# A nanobody on the helical face of a bacterial antitoxin

The surface covered by this nanobody is largely helical, a patch of aliphatic and aromatic side chains with charged residues at its margins. It belongs to a Streptomycetaceae protein annotated as the DNA-binding transcriptional regulator and antitoxin of a YhaV-PrlF toxin-antitoxin module.

Target sequence, possibly one domain of the protein: MDGLPASVDHDILAHRSIAAIATIRETLGCTVHQAVDAYARRYEELRRDRPGDFRQELRGDRPKDFRPSPEE

Starting nanobody: EVQLVESGGGVVQPGGSLRLSCAASGFTDGDYLMYWYRQAAGIERELIASILTESLIDYVDSVKGRFTISRDNSENTMYLQMNSLRAEDTGLYYCAAHNIRNPRGGLYWGQGTLVTVSS

All structures and binding outcomes here are computed predictions, and none comes from an assay. Each round mutates the parent, the best design so far. Numbering is sequential along each chain rather than by an antibody scheme, and residues belong to the nanobody unless marked as the target's.

## The three binding loops

Round 1 makes F27->G + I57->G + P103->I. F27 in CDR1 has no steady contact, I57 in CDR2 makes a backbone hydrogen bond to target R25, and P103 in CDR3 rests on target A40 and Y43. By prediction this is probably a neutral change, and the parent stays. G57 keeps the backbone bond and I103 adds target Y39, but the pose shifts and some packing on target I18 and V32 disappears. Gains and losses may cancel.

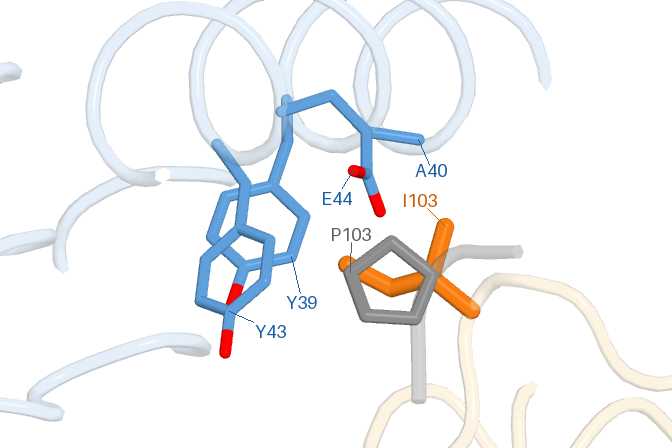
P103->I beside target Y39, A40, Y43 and E44, with the old side chain gray, the new one orange and target residues blue. Only one of the repeated predictions is pictured each time, with dashes for its possible hydrogen bonds; a bond that most other predictions lack is treated as absent in the text.

Round 2 makes F27->S + L33->Y + D58->I. L33 in CDR1 lies against target V32 and V36. D58 in CDR2 forms a salt bridge with target R25, touches target T31 and V32, and hydrogen-bonds to the latter's backbone. Predicted affinity relative to the parent falls steeply. No reliable pose emerges, so contacts cannot show which mutation is responsible.

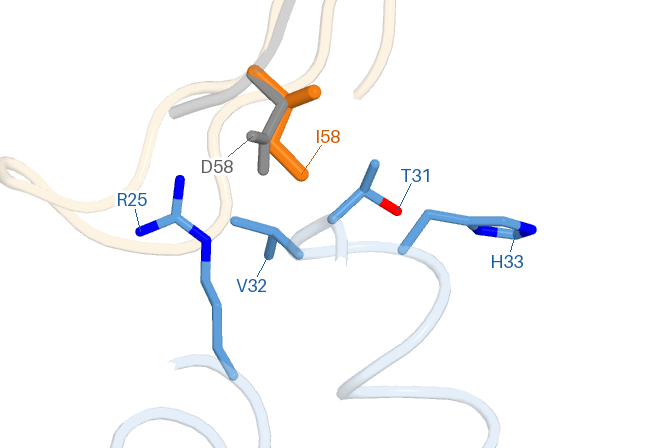
D58->I overlaid on the parent's pose, near target R25, T31, V32 and H33.

Round 3, T53->L, replaces a CDR2 threonine that leans on target I18. The variant gives a predicted affinity loss. L53 only grazes that isoleucine, and neighbouring L52 loses target I18 and I21. The longer side chain probably disturbs how this stretch of loop sits.

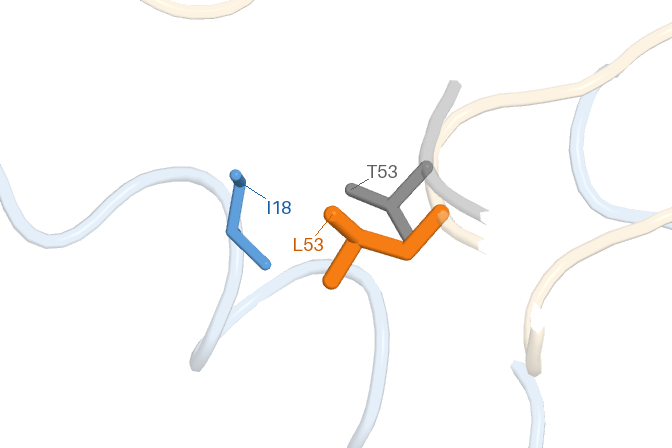
T53->L beside target I18.

Round 4 makes L33->Y + G106->P, changing the leucine on target V32 and V36 and a CDR3 glycine with no steady contact. With this pair, the modelled association seems to improve greatly, and the variant becomes the parent. Y33 keeps both valines, adds target H33 and hydrogen-bonds to its backbone. D58 also bonds to that backbone and R101 pairs with target E57, while I57 and D58 lose their bonds to target R25. The ring may cover the helix more fully, and P106, still out of contact, may stiffen CDR3. Their shares cannot be separated.

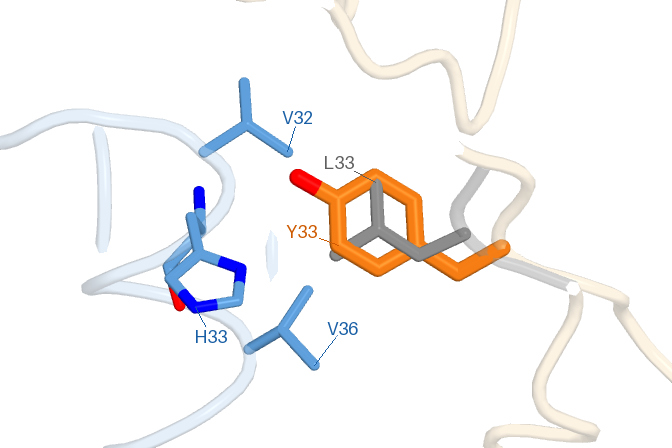
L33->Y against target V32, H33 and V36.

## CDR2 beside target R25, and the arginines of CDR3

Round 5, L56->W, enlarges a leucine lodged among target A22, R25 and V32. The prediction marks it as probably a much worse binder. The variant has no dependable pose, and a plausible reading is that the indole is too bulky for this niche.

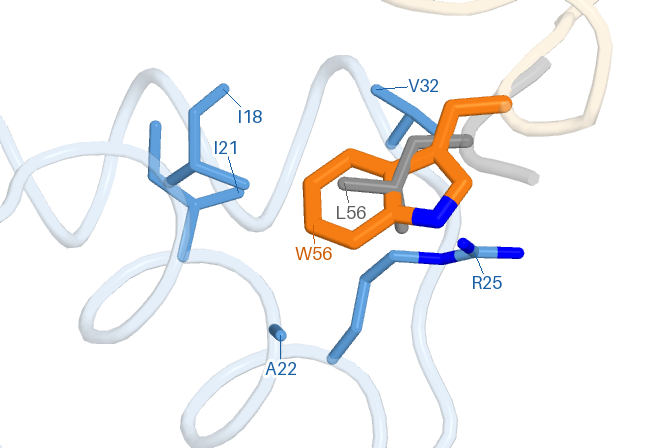
L56->W among target I18, I21, A22, R25 and V32.

Round 6 makes L56->I + R104->K, altering the same leucine and an arginine that is salt-bridged to target E44. For this variant, computed affinity falls far below the parent's. K104 keeps the bridge, but I56 loses target A22 and R101 parts from target E57, although the I57 and D58 bonds to target R25 return. Branching nearer the backbone may fit the niche poorly, but the lysine could also contribute.

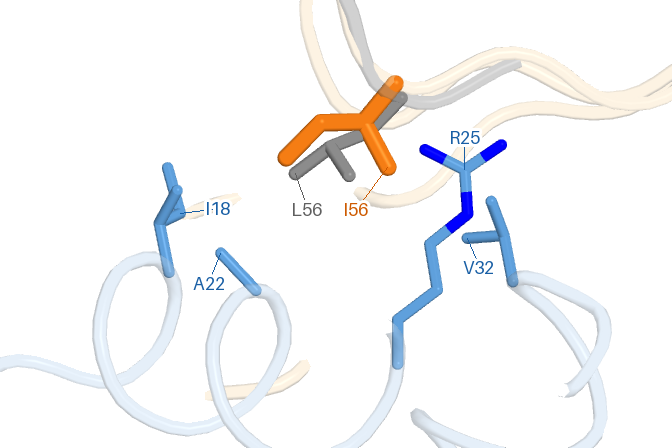
L56->I among target I18, A22, R25 and V32.

Round 7 makes S55->G + R101->Y. In the parent, S55 has a backbone hydrogen bond to target R25, and R101 bridges to target E57. The result is a large predicted loss of affinity, with no trustworthy pose. Glycine may loosen CDR2, or the tyrosine may be hard to accommodate.

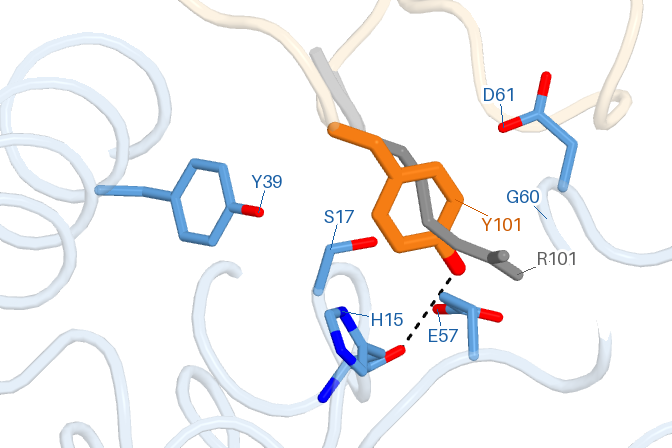
R101->Y with target H15, S17, Y39 and E57 among the residues drawn.

## CDR3 near target S17, V36 and Y39

Round 8, R101->L, changes only the arginine paired with target E57. With it, the modelled association seems to deteriorate. L101 merely brushes target H15, S17, Y39 and Y43, while P103 gains target Y39. A charged pair has apparently been traded for a hydrophobic group with nowhere to bury itself.

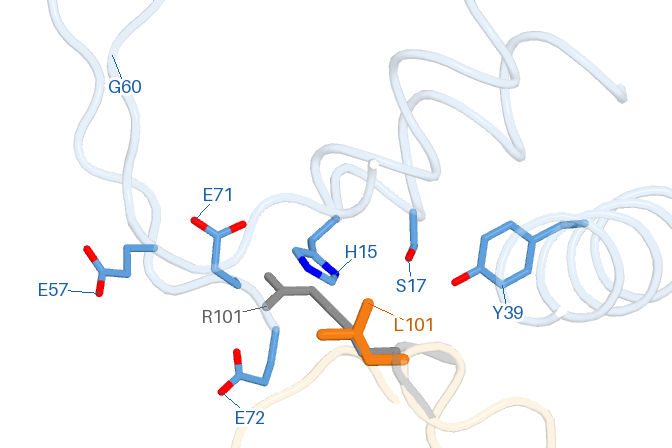
R101->L with target residues including H15, S17, Y39 and E57.

Round 9, H98->F, replaces a CDR3 histidine that has no lasting contact with the target. It is probably neutral for predicted binding and is not kept. F98 reaches target V36, I100 gains target I18, and P103 gains target Y39, yet the extra packing brings no evident advantage.

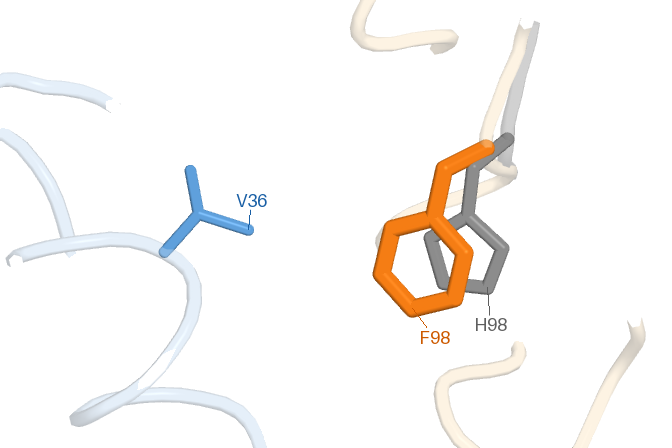
H98->F beside target V36.

Round 10 makes H98->F + I100->V + R101->S. Alongside the noncontacting H98 and the bridging R101, I100 touches target S17 and makes a backbone hydrogen bond to target Y39. Predicted affinity rises, and all three mutations pass into the new parent. F98 meets target V36. V100 makes backbone bonds to both target S17 and Y39 and nestles against target S17, I21 and V36, while S101 hardly makes contact. P103 adds target Y39, and R104 adds target Y43 but nears the like charge of target R47.

Since F98 alone is neutral, the gain probably needs one or both smaller residues, which may let the loop settle closer. The bridge to target E57 appears dispensable in this setting.

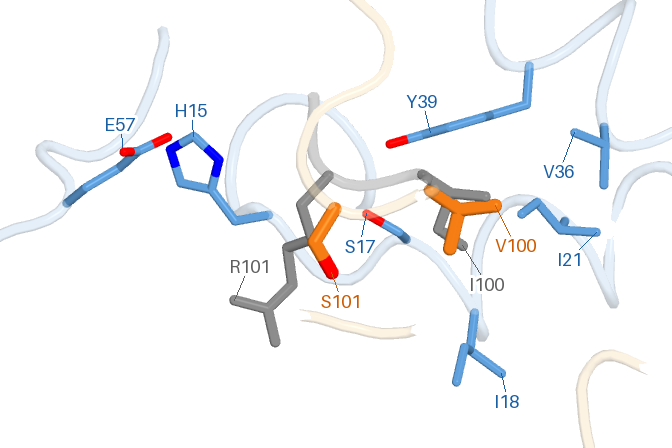
I100->V + R101->S near target S17, I21, V36, Y39 and E57.

## The helix start at target T31 to H33

Round 11, D58->Q, replaces the aspartate that lies against target T31 and V32 and bonds to the V32 backbone. The variant shows a large predicted affinity loss and cannot be placed with confidence. Backbone NH groups at the start of a helix lack partners within it, and a short, negatively charged side chain suits them. The longer, neutral glutamine probably serves them poorly.

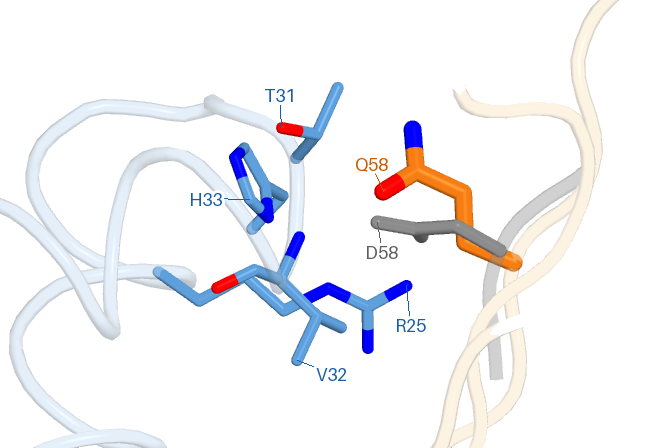
D58->Q overlaid on the parent's pose, near target R25, T31, V32 and H33.

Round 12 makes D58->L + R104->Y, changing that aspartate and the arginine that lies along target Y43, E44 and R47 and pairs with the glutamate. With both, the computed association seems to deteriorate severely, and no reliable pose is found. Leucine's side chain cannot accept a hydrogen bond and tyrosine cannot keep the salt bridge, so either could matter.

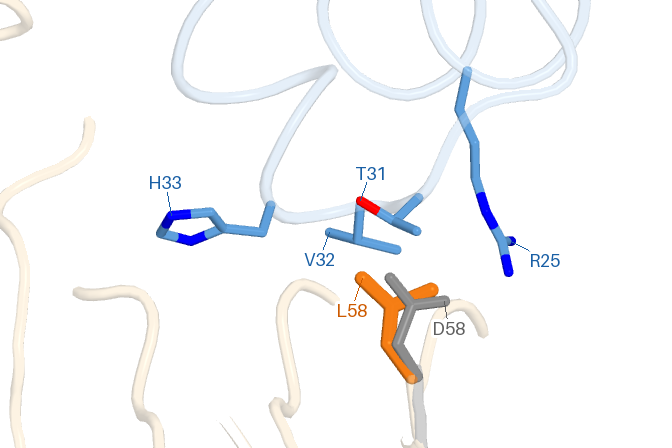
D58->L overlaid on the parent's pose, near target R25, T31, V32 and H33.

Round 13 makes D58->H + F98->I, at the helix-start aspartate and the phenylalanine on target V36. As modelled, this is probably a far worse binder. H58 touches target T31 and H33 but lacks the bond to the target V32 backbone, and I98 has no steady contact. The missing bond fits the result for glutamine, though lost packing may add to the cost.

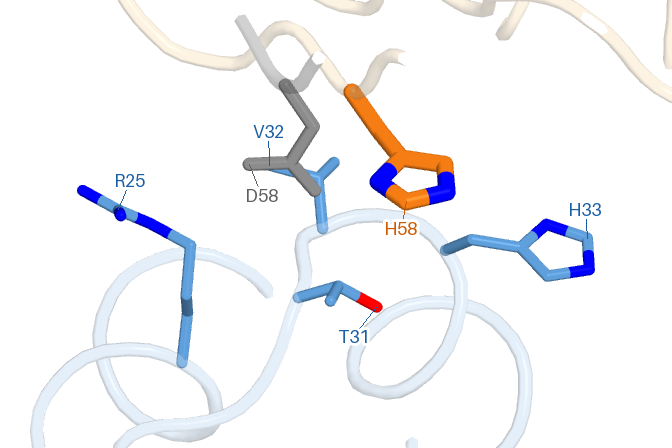
D58->H near target R25, T31, V32 and H33.

Round 14, Y33->M, replaces the tyrosine that covers target V32, H33 and V36 and bonds to the histidine's backbone. Predicted affinity stays about level, and the parent keeps Y33. M33 holds only the two valines, while Y35 gains a hydrogen bond to target H33 and I57 a backbone bond to target R25. Either these compensate or the tyrosine's own bond matters little.

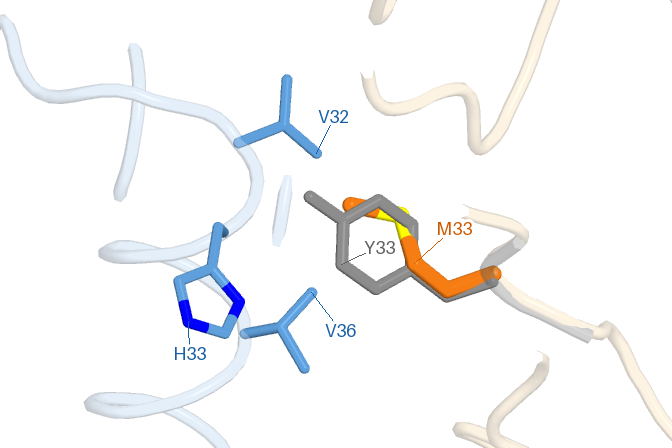
Y33->M against target V32, H33 and V36.

## Around target I18, Y43 and H33

Round 15 makes D29->L + L52->I + D58->I. D29 has no steady contact, L52 sits on target I18 and I21, and D58 holds the helix start. The outcome is a large loss of predicted affinity, without a dependable pose. Removing D58 may be explanation enough, so little can be inferred about the other two.

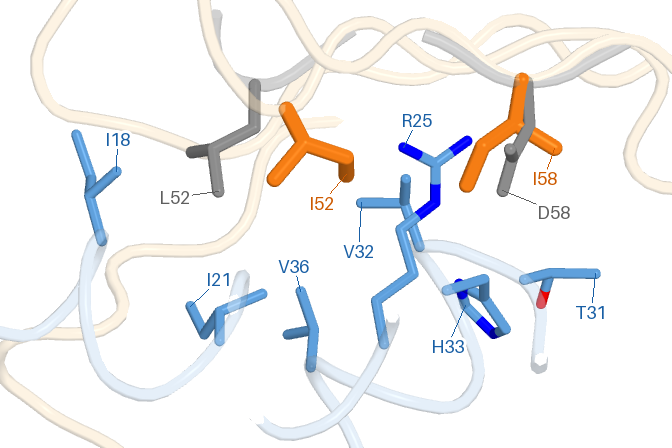
L52->I + D58->I overlaid on the parent's pose, near target I18, I21, R25, T31 and V32.

Round 16 makes T53->W + P103->V, changing the threonine on target I18 and the proline on target Y39, A40 and Y43. With these, the predicted association seems to deteriorate. W53 finds no steady contact. V103 keeps the proline's partners and adds target E44, although R104 loses target Y43. As in round 3, a larger residue at position 53 slips off target I18, which is a likely but unisolated cause.

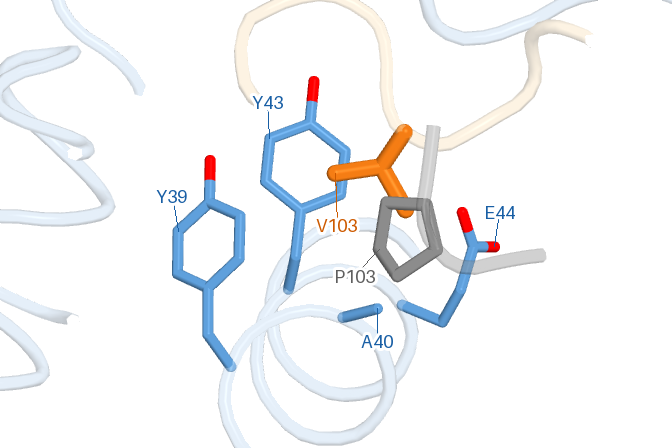
P103->V beside target Y39, A40, Y43 and E44.

Round 17, Y35->T, shortens a tyrosine that rests against target H33. The prediction is that this is probably a better binder, and it is kept. T35 scarcely reaches the histidine, and the Y33 hydrogen bond moves from the backbone of target H33 to its side chain. Removing one ring may relieve crowding there, though the contacts alone do not settle the reason.

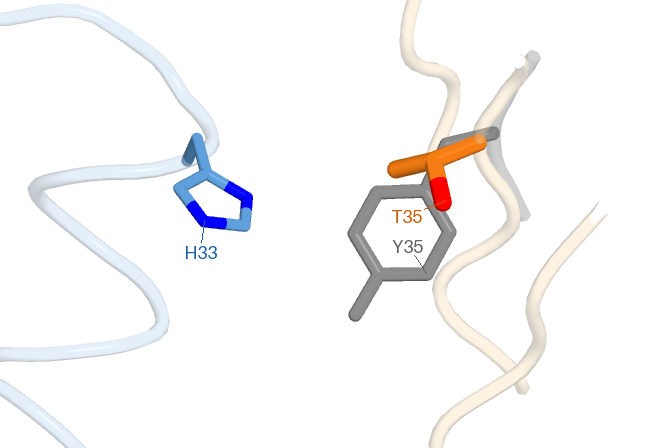
Y35->T beside target H33.

## The interface as a whole

The best design carries L33->Y + Y35->T + H98->F + I100->V + R101->S + G106->P. It is predicted to bind far better than the starting nanobody, and its interface is modelled with confidence.

Final sequence: EVQLVESGGGVVQPGGSLRLSCAASGFTDGDYYMTWYRQAAGIERELIASILTESLIDYVDSVKGRFTISRDNSENTMYLQMNSLRAEDTGLYYCAAFNVSNPRGPLYWGQGTLVTVSS

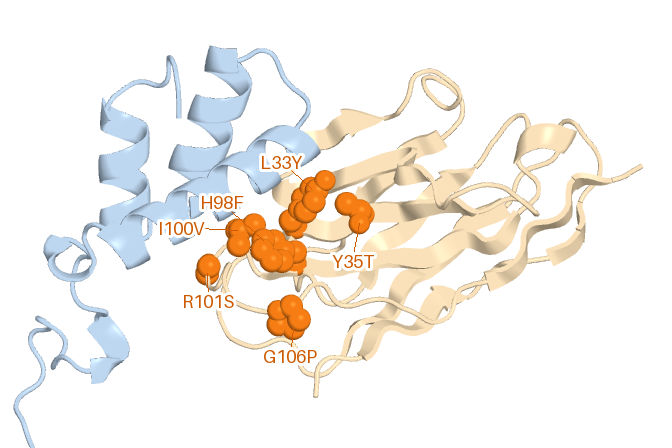
The final complex, with the target pale blue, the nanobody pale orange and the side chains that differ from the start as orange spheres.

The predictions most consistently favor aspartate at position 58, which bonds to the target V32 backbone and, in the final model, again pairs with target R25. Elsewhere in CDR2 they favor leucine at 56, against target R25 and V32, and a small threonine at 53, which shares target I18 with L52. Position 33 should cover target V32 and V36, with tyrosine and methionine about equal, and threonine is preferred to tyrosine at 35 beside Y33.

In CDR3 the favored combination is F98 on target V36, a compact V100 with backbone bonds to target S17 and Y39, and a small S101. P103 covers target Y39, A40 and Y43, and R104 supplies a positive charge for target E44, though neither is tested alone. The predictions argue against replacing D58, adding bulk at 53 or 56, placing leucine at 101, and assuming that more contact means tighter binding.